Biochemist: The target, an HTH cro/C1-type domain-containing protein from Eubacteriales, offers a largely helical site where greasy side chains lie among charged ones, many of them arginines. How does a minibinder cover the grease without stranding the charges?

The target sequence is MMNLNEALRMLRHRAGLTQKQLADMLELDRSSYTYYETGKSTPTVPAFKRISDLYGVSMDTMMGESQESLVRAMDASHRMKVLEEGGPRVRRILLQAHGLEREEMRELVCAVRNLWESR

The binder starts as MSEEEEIKKLKEEVFKLLQQNLEKAQERGELTMERLQGHIIFVPLINIINDIEIKKSVIEYLKERLKQ

This is the structural model for those sequences.
Amino acid sequence: MMNLNEALRMLRHRAGLTQKQLADMLELDRSSYTYYETGKSTPTVPAFKRISDLYGVSMDTMMGESQESLVRAMDASHRMKVLEEGGPRVRRILLQAHGLEREEMRELVCAVRNLWESR
Amino acid sequence: MSEEEEIKKLKEEVFKLLQQNLEKAQERGELTMERLQGHIIFVPLINIINDIEIKKSVIEYLKERLKQ
Repeated sequence: MMNLNEALRMLRHRAGLTQKQLADMLELDRSSYTYYETGKSTPTVPAFKRISDLYGVSMDTMMGESQESLVRAMDASHRMKVLEEGGPRVRRILLQAHGLEREEMRELVCAVRNLWESR
Repeated sequence: MSEEEEIKKLKEEVFKLLQQNLEKAQERGELTMERLQGHIIFVPLINIINDIEIKKSVIEYLKERLKQ
């Protein structure tokens, strides 16, 4: 079981983001965000909500789950976004997951690029 | 250099370019929730895709995006 500060650090590392990027999104200076990850301060409810929205993981889940459960929840949330935007072929590729053919890999890349560009 | 080493180098290049794209958005004050979520979705994709030509294609795309 992970403390909230440990969960925040782990999810950020999994997401490939820097503390400065989180701070900027939250409209905080970097040191204020760093204190969330060291446990020196607790996020406000609005900040915690925005972090929860970013990772697609509920606040309840972030406060009481194992590392494995948190990673699985975030990965599932982002996979769901690809499924919603992708067509039936992309959905089939994601559900099969293993041993993708080159053409299936291209389709997956295209779907993710489309999601990125719409943002 | 083995195929595995080339795949690793290309993966590292992709992650570097993804970060540079975010940093560009940060400098412009354009780092939204949606932009960060797009980045997050891309990260596990690159770990799954082990095809050299596809990784090179992603690298070219990310380089072109940096020019914009």

Structural biologist: Its second helix lies across the hydrophobic patches, flanked by the first and third. All structures and outcomes here are a model's predictions, plausible but untested by experiment.

Biochemist: Take S to E at position 57, in the binder's third helix. The serine has no lasting target contact.

Structural biologist: Predicted binding is improved, and this becomes the running best. E57 forms a salt bridge with the target's R106, probably because it supplies both the reach and the charge that serine lacks.

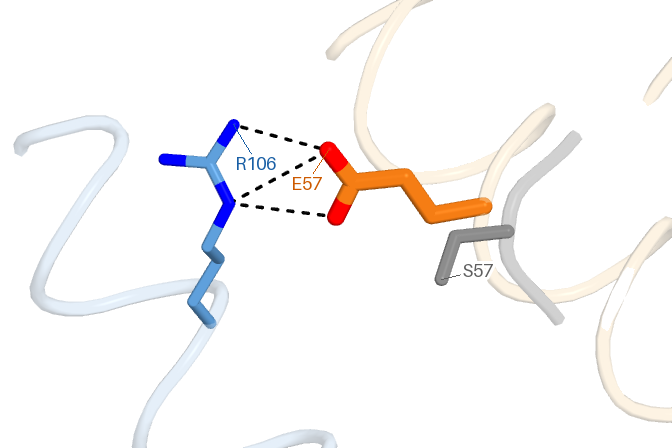
S to E at position 57, with the target's R106; close-ups show old side chains in gray, new ones in orange and target residues in blue. These views use one predicted model apiece and draw its polar contacts as dashes; the text goes by what most predictions agree on, which may be fewer bonds.

Biochemist: What about R to F at position 35, in the second helix, with N to E at loop position 50? The old residues graze the target's R119 and M105, respectively.

Structural biologist: This variant is predicted to bind more weakly. F35 meets the target's W116, but the binder's N21 loses that ring, while E50 still only brushes M105. Either swap could be responsible.

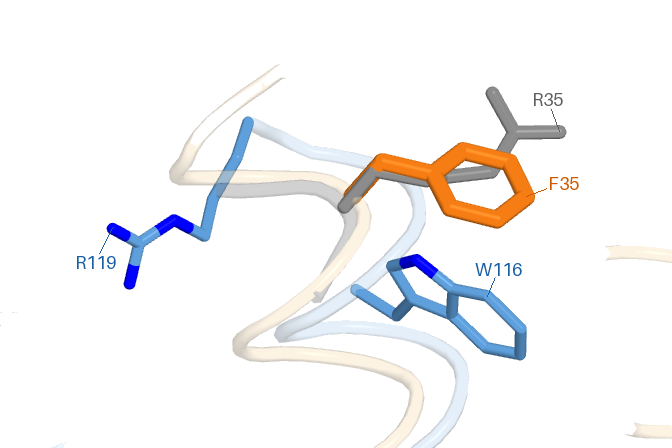
R to F at position 35, with the target's W116 and R119.

Biochemist: Next, E to W at position 34 and Y to L at position 61. E34 rests against the target's R119; Y61 touches its R113, W116 and E117, hydrogen-bonding to the last.

Structural biologist: Predicted binding is greatly reduced. W34 adds a hydrogen bond to R119's backbone, but L61 keeps only R113. I suspect the lost tyrosine contacts, though the pair leaves that open.

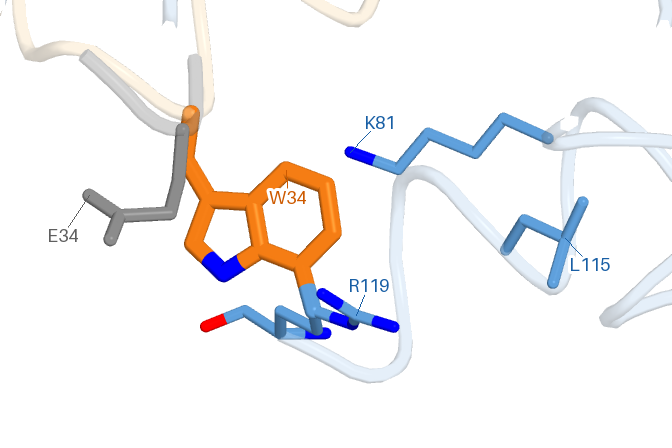
E to W at position 34, with the target's K81, L115 and R119.

Biochemist: And N to K at position 47, where the second helix makes no regular contact?

Structural biologist: The predicted effect is negative. The lysine lands near the target's R14, and the two positive charges presumably repel.

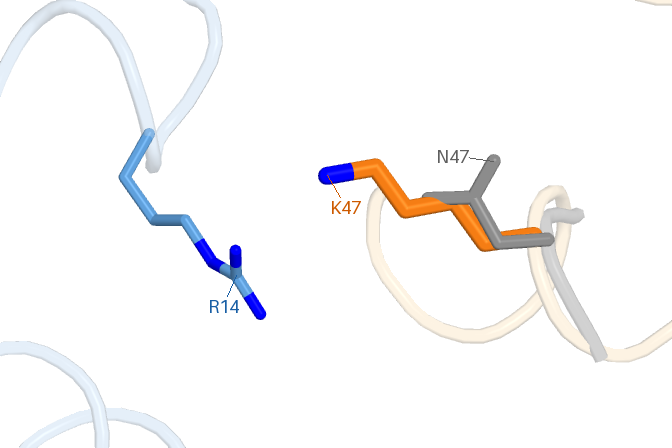
N to K at position 47, with the target's R14.

Biochemist: Consider R to A at position 35 alone, removing the arginine that skims the target's R119.

Structural biologist: Predicted binding is reduced. A35 just brushes the target's W116. The binder's Q37 gains a hydrogen bond to R119, but its N21 leaves W116 and its I41 leaves K81. The arginine may help position its neighbours.

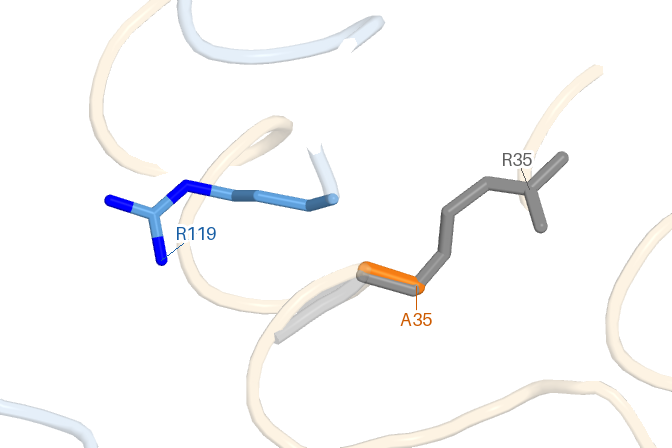
R to A at position 35, with the target's R119.

Biochemist: Now R to D at position 35, with G to K at position 38. Both old residues lightly touch the target's R119, and the glycine also W116.

Structural biologist: The pair is predicted to bind more weakly. K38 lies against W116 and hydrogen-bonds to the target backbone there and at S118, but D35 finds no partner and the binder's Y61 loses packing with E117. Losing R35 is a plausible cause, though not isolated here.

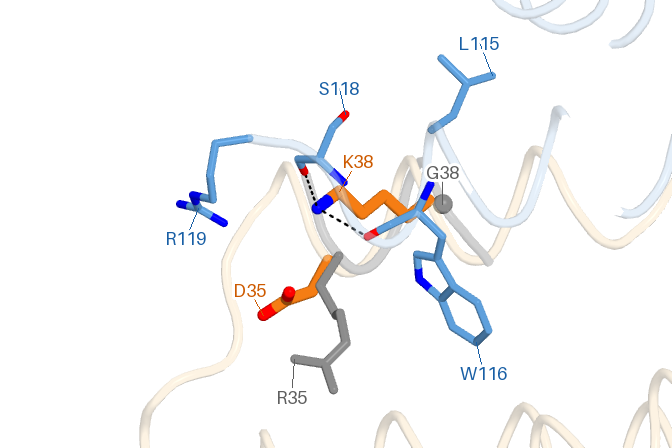
G to K at position 38 and R to D at position 35, with the target's L115, W116, S118 and R119.

Biochemist: How about R to K at position 65? This third-helix arginine leans on the target's W116.

Structural biologist: Predicted binding is essentially unchanged, so arginine stays. Lysine leans on the same ring, and either long side chain seems adequate.

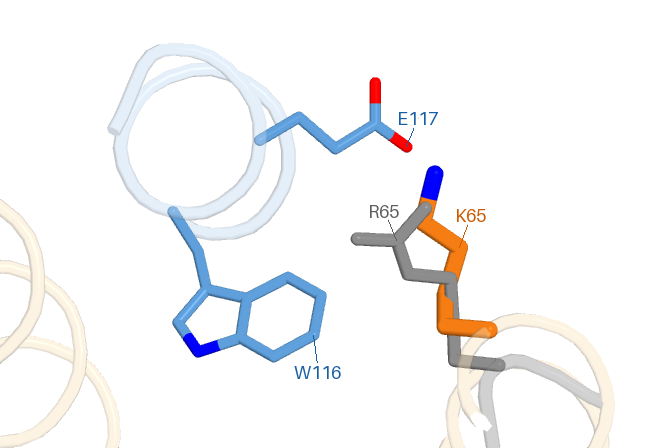
R to K at position 65, with the target's W116 and E117.

Biochemist: In the second helix, take F to Q at position 42 and L to V at position 45. F42 covers the target's V112 and W116, and L45 its L108, V109 and V112.

Structural biologist: The predicted effect is strongly negative. The binder shifts: Q42 loses W116, V45 loses V109, and its Y61 loses packing with W116 and E117. Together, a polar side chain and a shorter one probably cover this hydrophobic surface poorly.

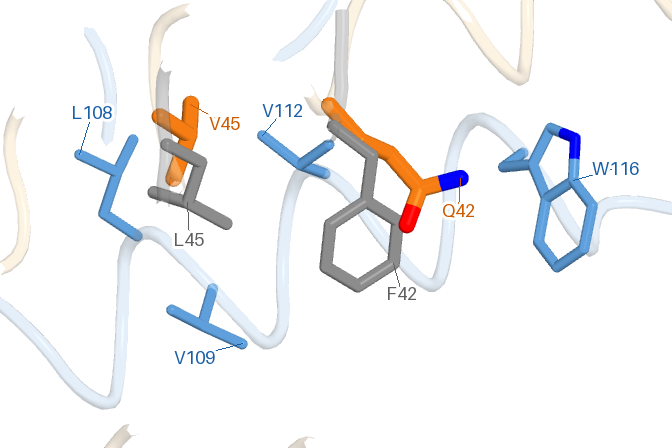
L to V at position 45 and F to Q at position 42, with the target's L108, V109, V112 and W116.

Biochemist: What of K to E at position 8, with L to I at position 45? K8, in the first helix, has no settled partner; L45 has those same three.

Structural biologist: This variant is predicted to bind more tightly and becomes the running best. I45 contacts the target's V82 and V112, and the binder's P44 now meets D75 and R79. Isoleucine's branching may seat the helix better, but E8, though still without contacts, could contribute through charge.

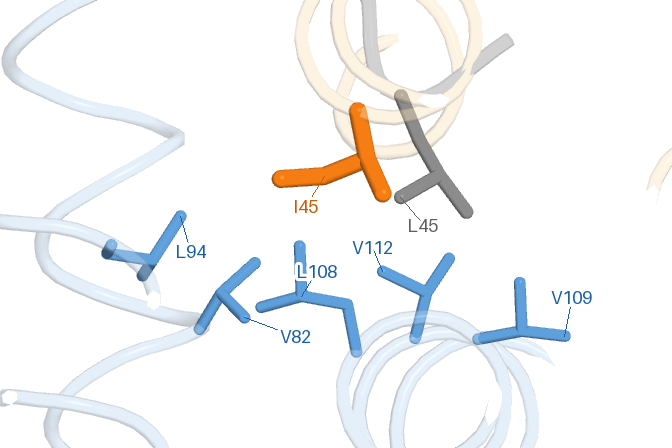
L to I at position 45, with the target's V82, L94, L108, V109 and V112.

Biochemist: Then I to G at position 45, removing the side chain against the target's V82 and V112?

Structural biologist: Predicted binding is sharply reduced, and the model cannot place the binder reliably. Glycine likely leaves a hydrophobic hole and loosens the helix.

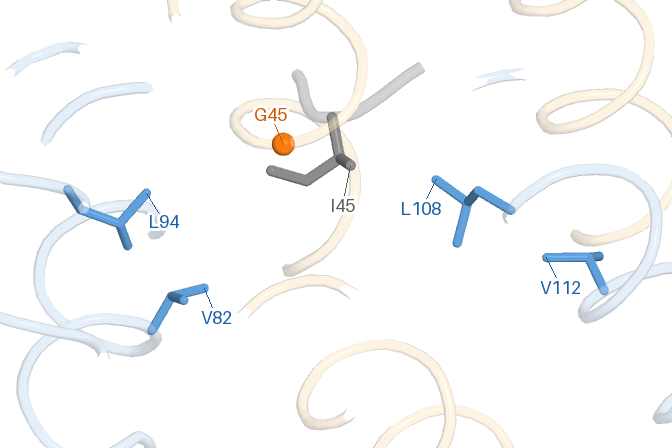
I to G at position 45, with the target's V82, L94, L108 and V112.

Biochemist: Next come Q to H at position 19 and I to S at position 48. Q19 hydrogen-bonds to the target's Q21 and G16 backbone; I48 sits against its R79.

Structural biologist: Predicted binding is about unchanged, and neither swap is kept. H19 retains only the G16 bond, and S48 loses contact. The binder's H39 drops its backbone bonds while its F42 gains V82, L115 and R119, so gains may offset losses.

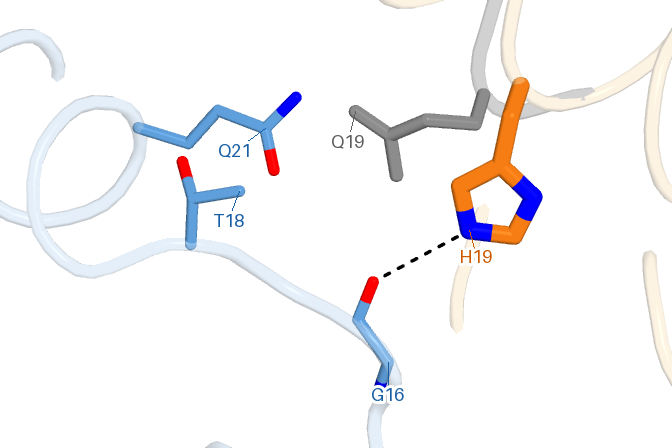
Q to H at position 19, with the target's G16, T18 and Q21.

Biochemist: And I to A at position 41? This second-helix isoleucine touches the target's H78, K81, V112 and L115.

Structural biologist: The predicted effect is positive, giving a new running best. A41 keeps only H78, while the binder's I40 gains M74 and its L36 loses L17. The contacts don't explain the gain; perhaps isoleucine is crowded here, or alanine steadies the helix.

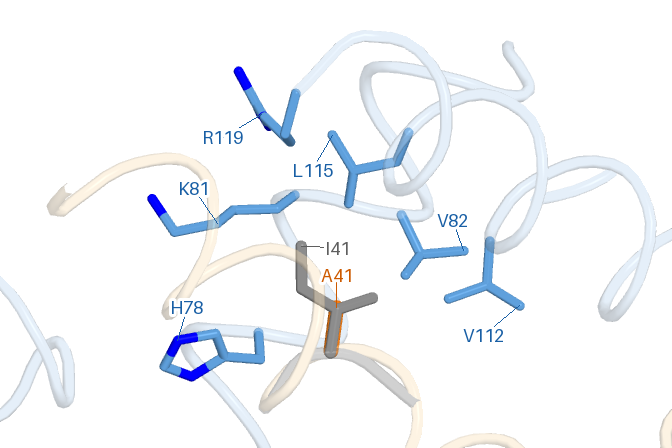
I to A at position 41, with the target's H78, K81, V82, V112, L115 and R119.

Biochemist: Take L to I at position 36, which nestles against the target's M25 and L54.

Structural biologist: It is predicted to bind more weakly. I36 keeps both and adds the target's L17, but the binder's H39 loses L17. Branching near the backbone may disturb that neighbour.

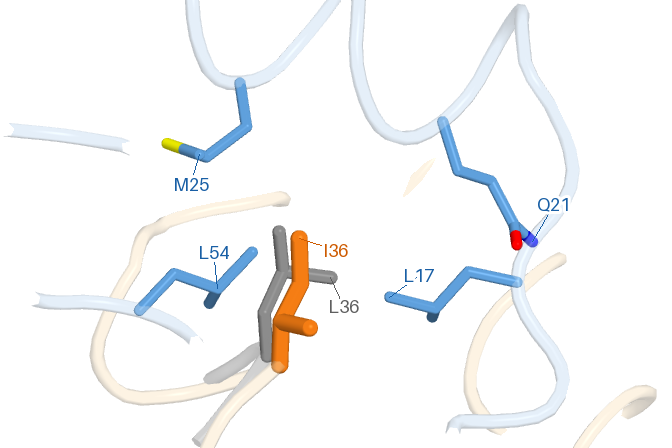
L to I at position 36, with the target's L17, Q21, M25 and L54.

Biochemist: What about H to A at position 39? The histidine touches the target's L17 and hydrogen-bonds to the backbone of A15 and G16.

Structural biologist: Predicted binding is reduced. A39 touches the target's W116 instead, and nearby contacts rearrange. A methyl group cannot hydrogen-bond, so the binder probably loses its hold on that turn.

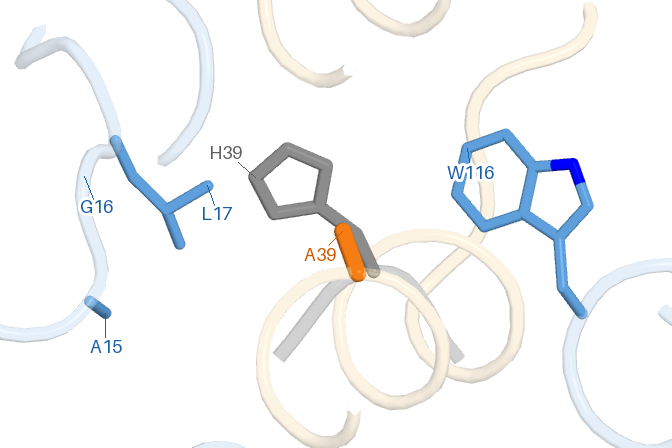
H to A at position 39, with the target's A15, G16, L17 and W116.

Biochemist: Now E to R at position 34 and Q to K at position 37. E34 now only grazes the target's R119; Q37 touches its L54 and hydrogen-bonds to the D53 backbone.

Structural biologist: The predicted effect is neutral, so the running best stands. R34 hydrogen-bonds to the target's S118, and K37 trades the backbone bond for a salt bridge with D53. The binder's R35 loses a bond to R119's backbone. These polar exchanges may simply cancel.

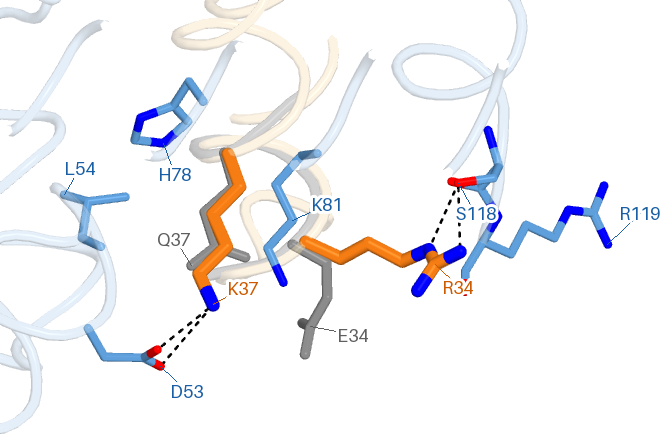
Q to K at position 37 and E to R at position 34, with the target's D53, L54, S118 and R119.

Biochemist: Consider P to T at position 44 with I to M at position 48. Both second-helix residues touch the target's R79, and the proline also D75.

Structural biologist: Predicted binding is improved, and both swaps join the running best. T44 meets the target's D75 and H78, while M48 keeps R79 and reaches L94. Methionine's reach could help, as could restoring the backbone NH that proline lacks; I cannot separate them.

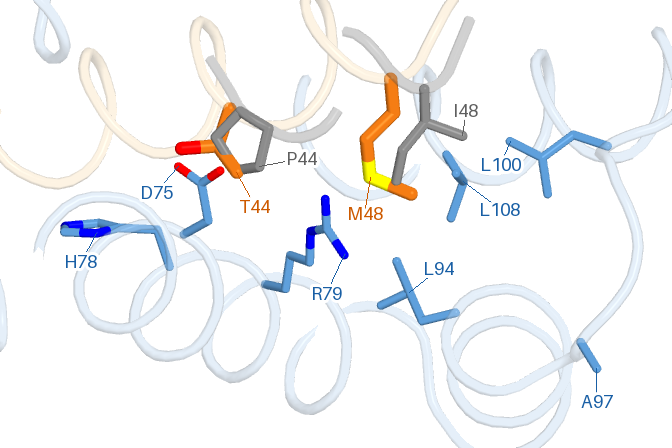
I to M at position 48 and P to T at position 44, with the target's D75, H78, R79 and L94.

Biochemist: And R to M at position 65? The arginine now forms a salt bridge with the target's E117 besides touching W116.

Structural biologist: Predicted binding is effectively unchanged, and arginine is retained. Methionine keeps W116 without the salt bridge, suggesting that covering the ring matters more than charge.

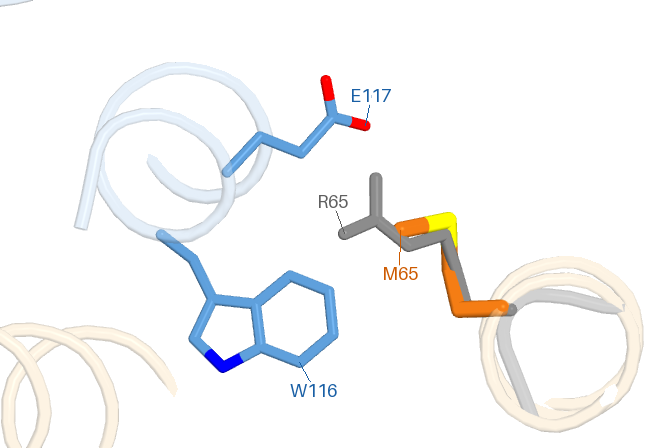
R to M at position 65, with the target's W116 and E117.

Biochemist: What about Y to I at position 61? The tyrosine spans the target's R113, W116 and E117, with a hydrogen bond to E117.

Structural biologist: The predicted effect is negative. I61 keeps only R113, as leucine does, and the binder's R65 loses its salt bridge. Both aliphatic replacements seem to lack tyrosine's reach and hydroxyl.

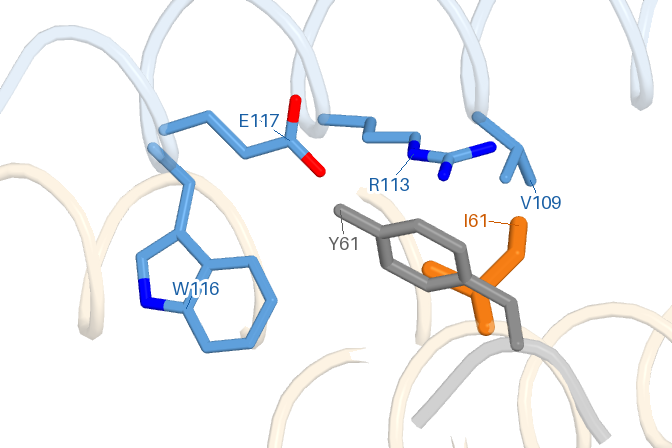
Y to I at position 61, with the target's R113, W116 and E117.

Biochemist: Which design is best overall?

Structural biologist: The one carrying E8, A41, T44, I45, M48 and E57. It is predicted to bind far more tightly than the start, with a confidently modelled interface.

Its sequence is MSEEEEIEKLKEEVFKLLQQNLEKAQERGELTMERLQGHIAFVTIINMINDIEIKKEVIEYLKERLKQ

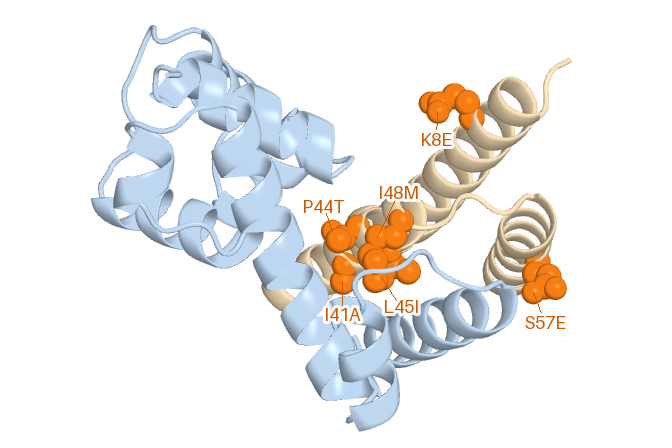
The final complex, with the target pale blue, the binder pale orange and side chains that differ from the start as orange spheres.

Biochemist: So what does this target want from a binder?

Structural biologist: The predictions favor a hydrophobic second-helix face: L36 against the target's M25 and L54, a substantial branched residue at 45 against V82 and V112, and little bulk at 41. The binder's I40 and F42 also carry this face, though neither is varied alone, and T44 and M48 are supported only as a pair.

Around that core, they favor histidine at 39 for the target's A15 and G16 backbone, glutamate at 57 for R106, tyrosine at 61 for W116 and E117, and arginine at 35. Position 65 accepts several long side chains over W116. They argue against glycine at 45, isoleucine at 36, aliphatic residues at 61, and a positive charge at 47 beside the target's R14.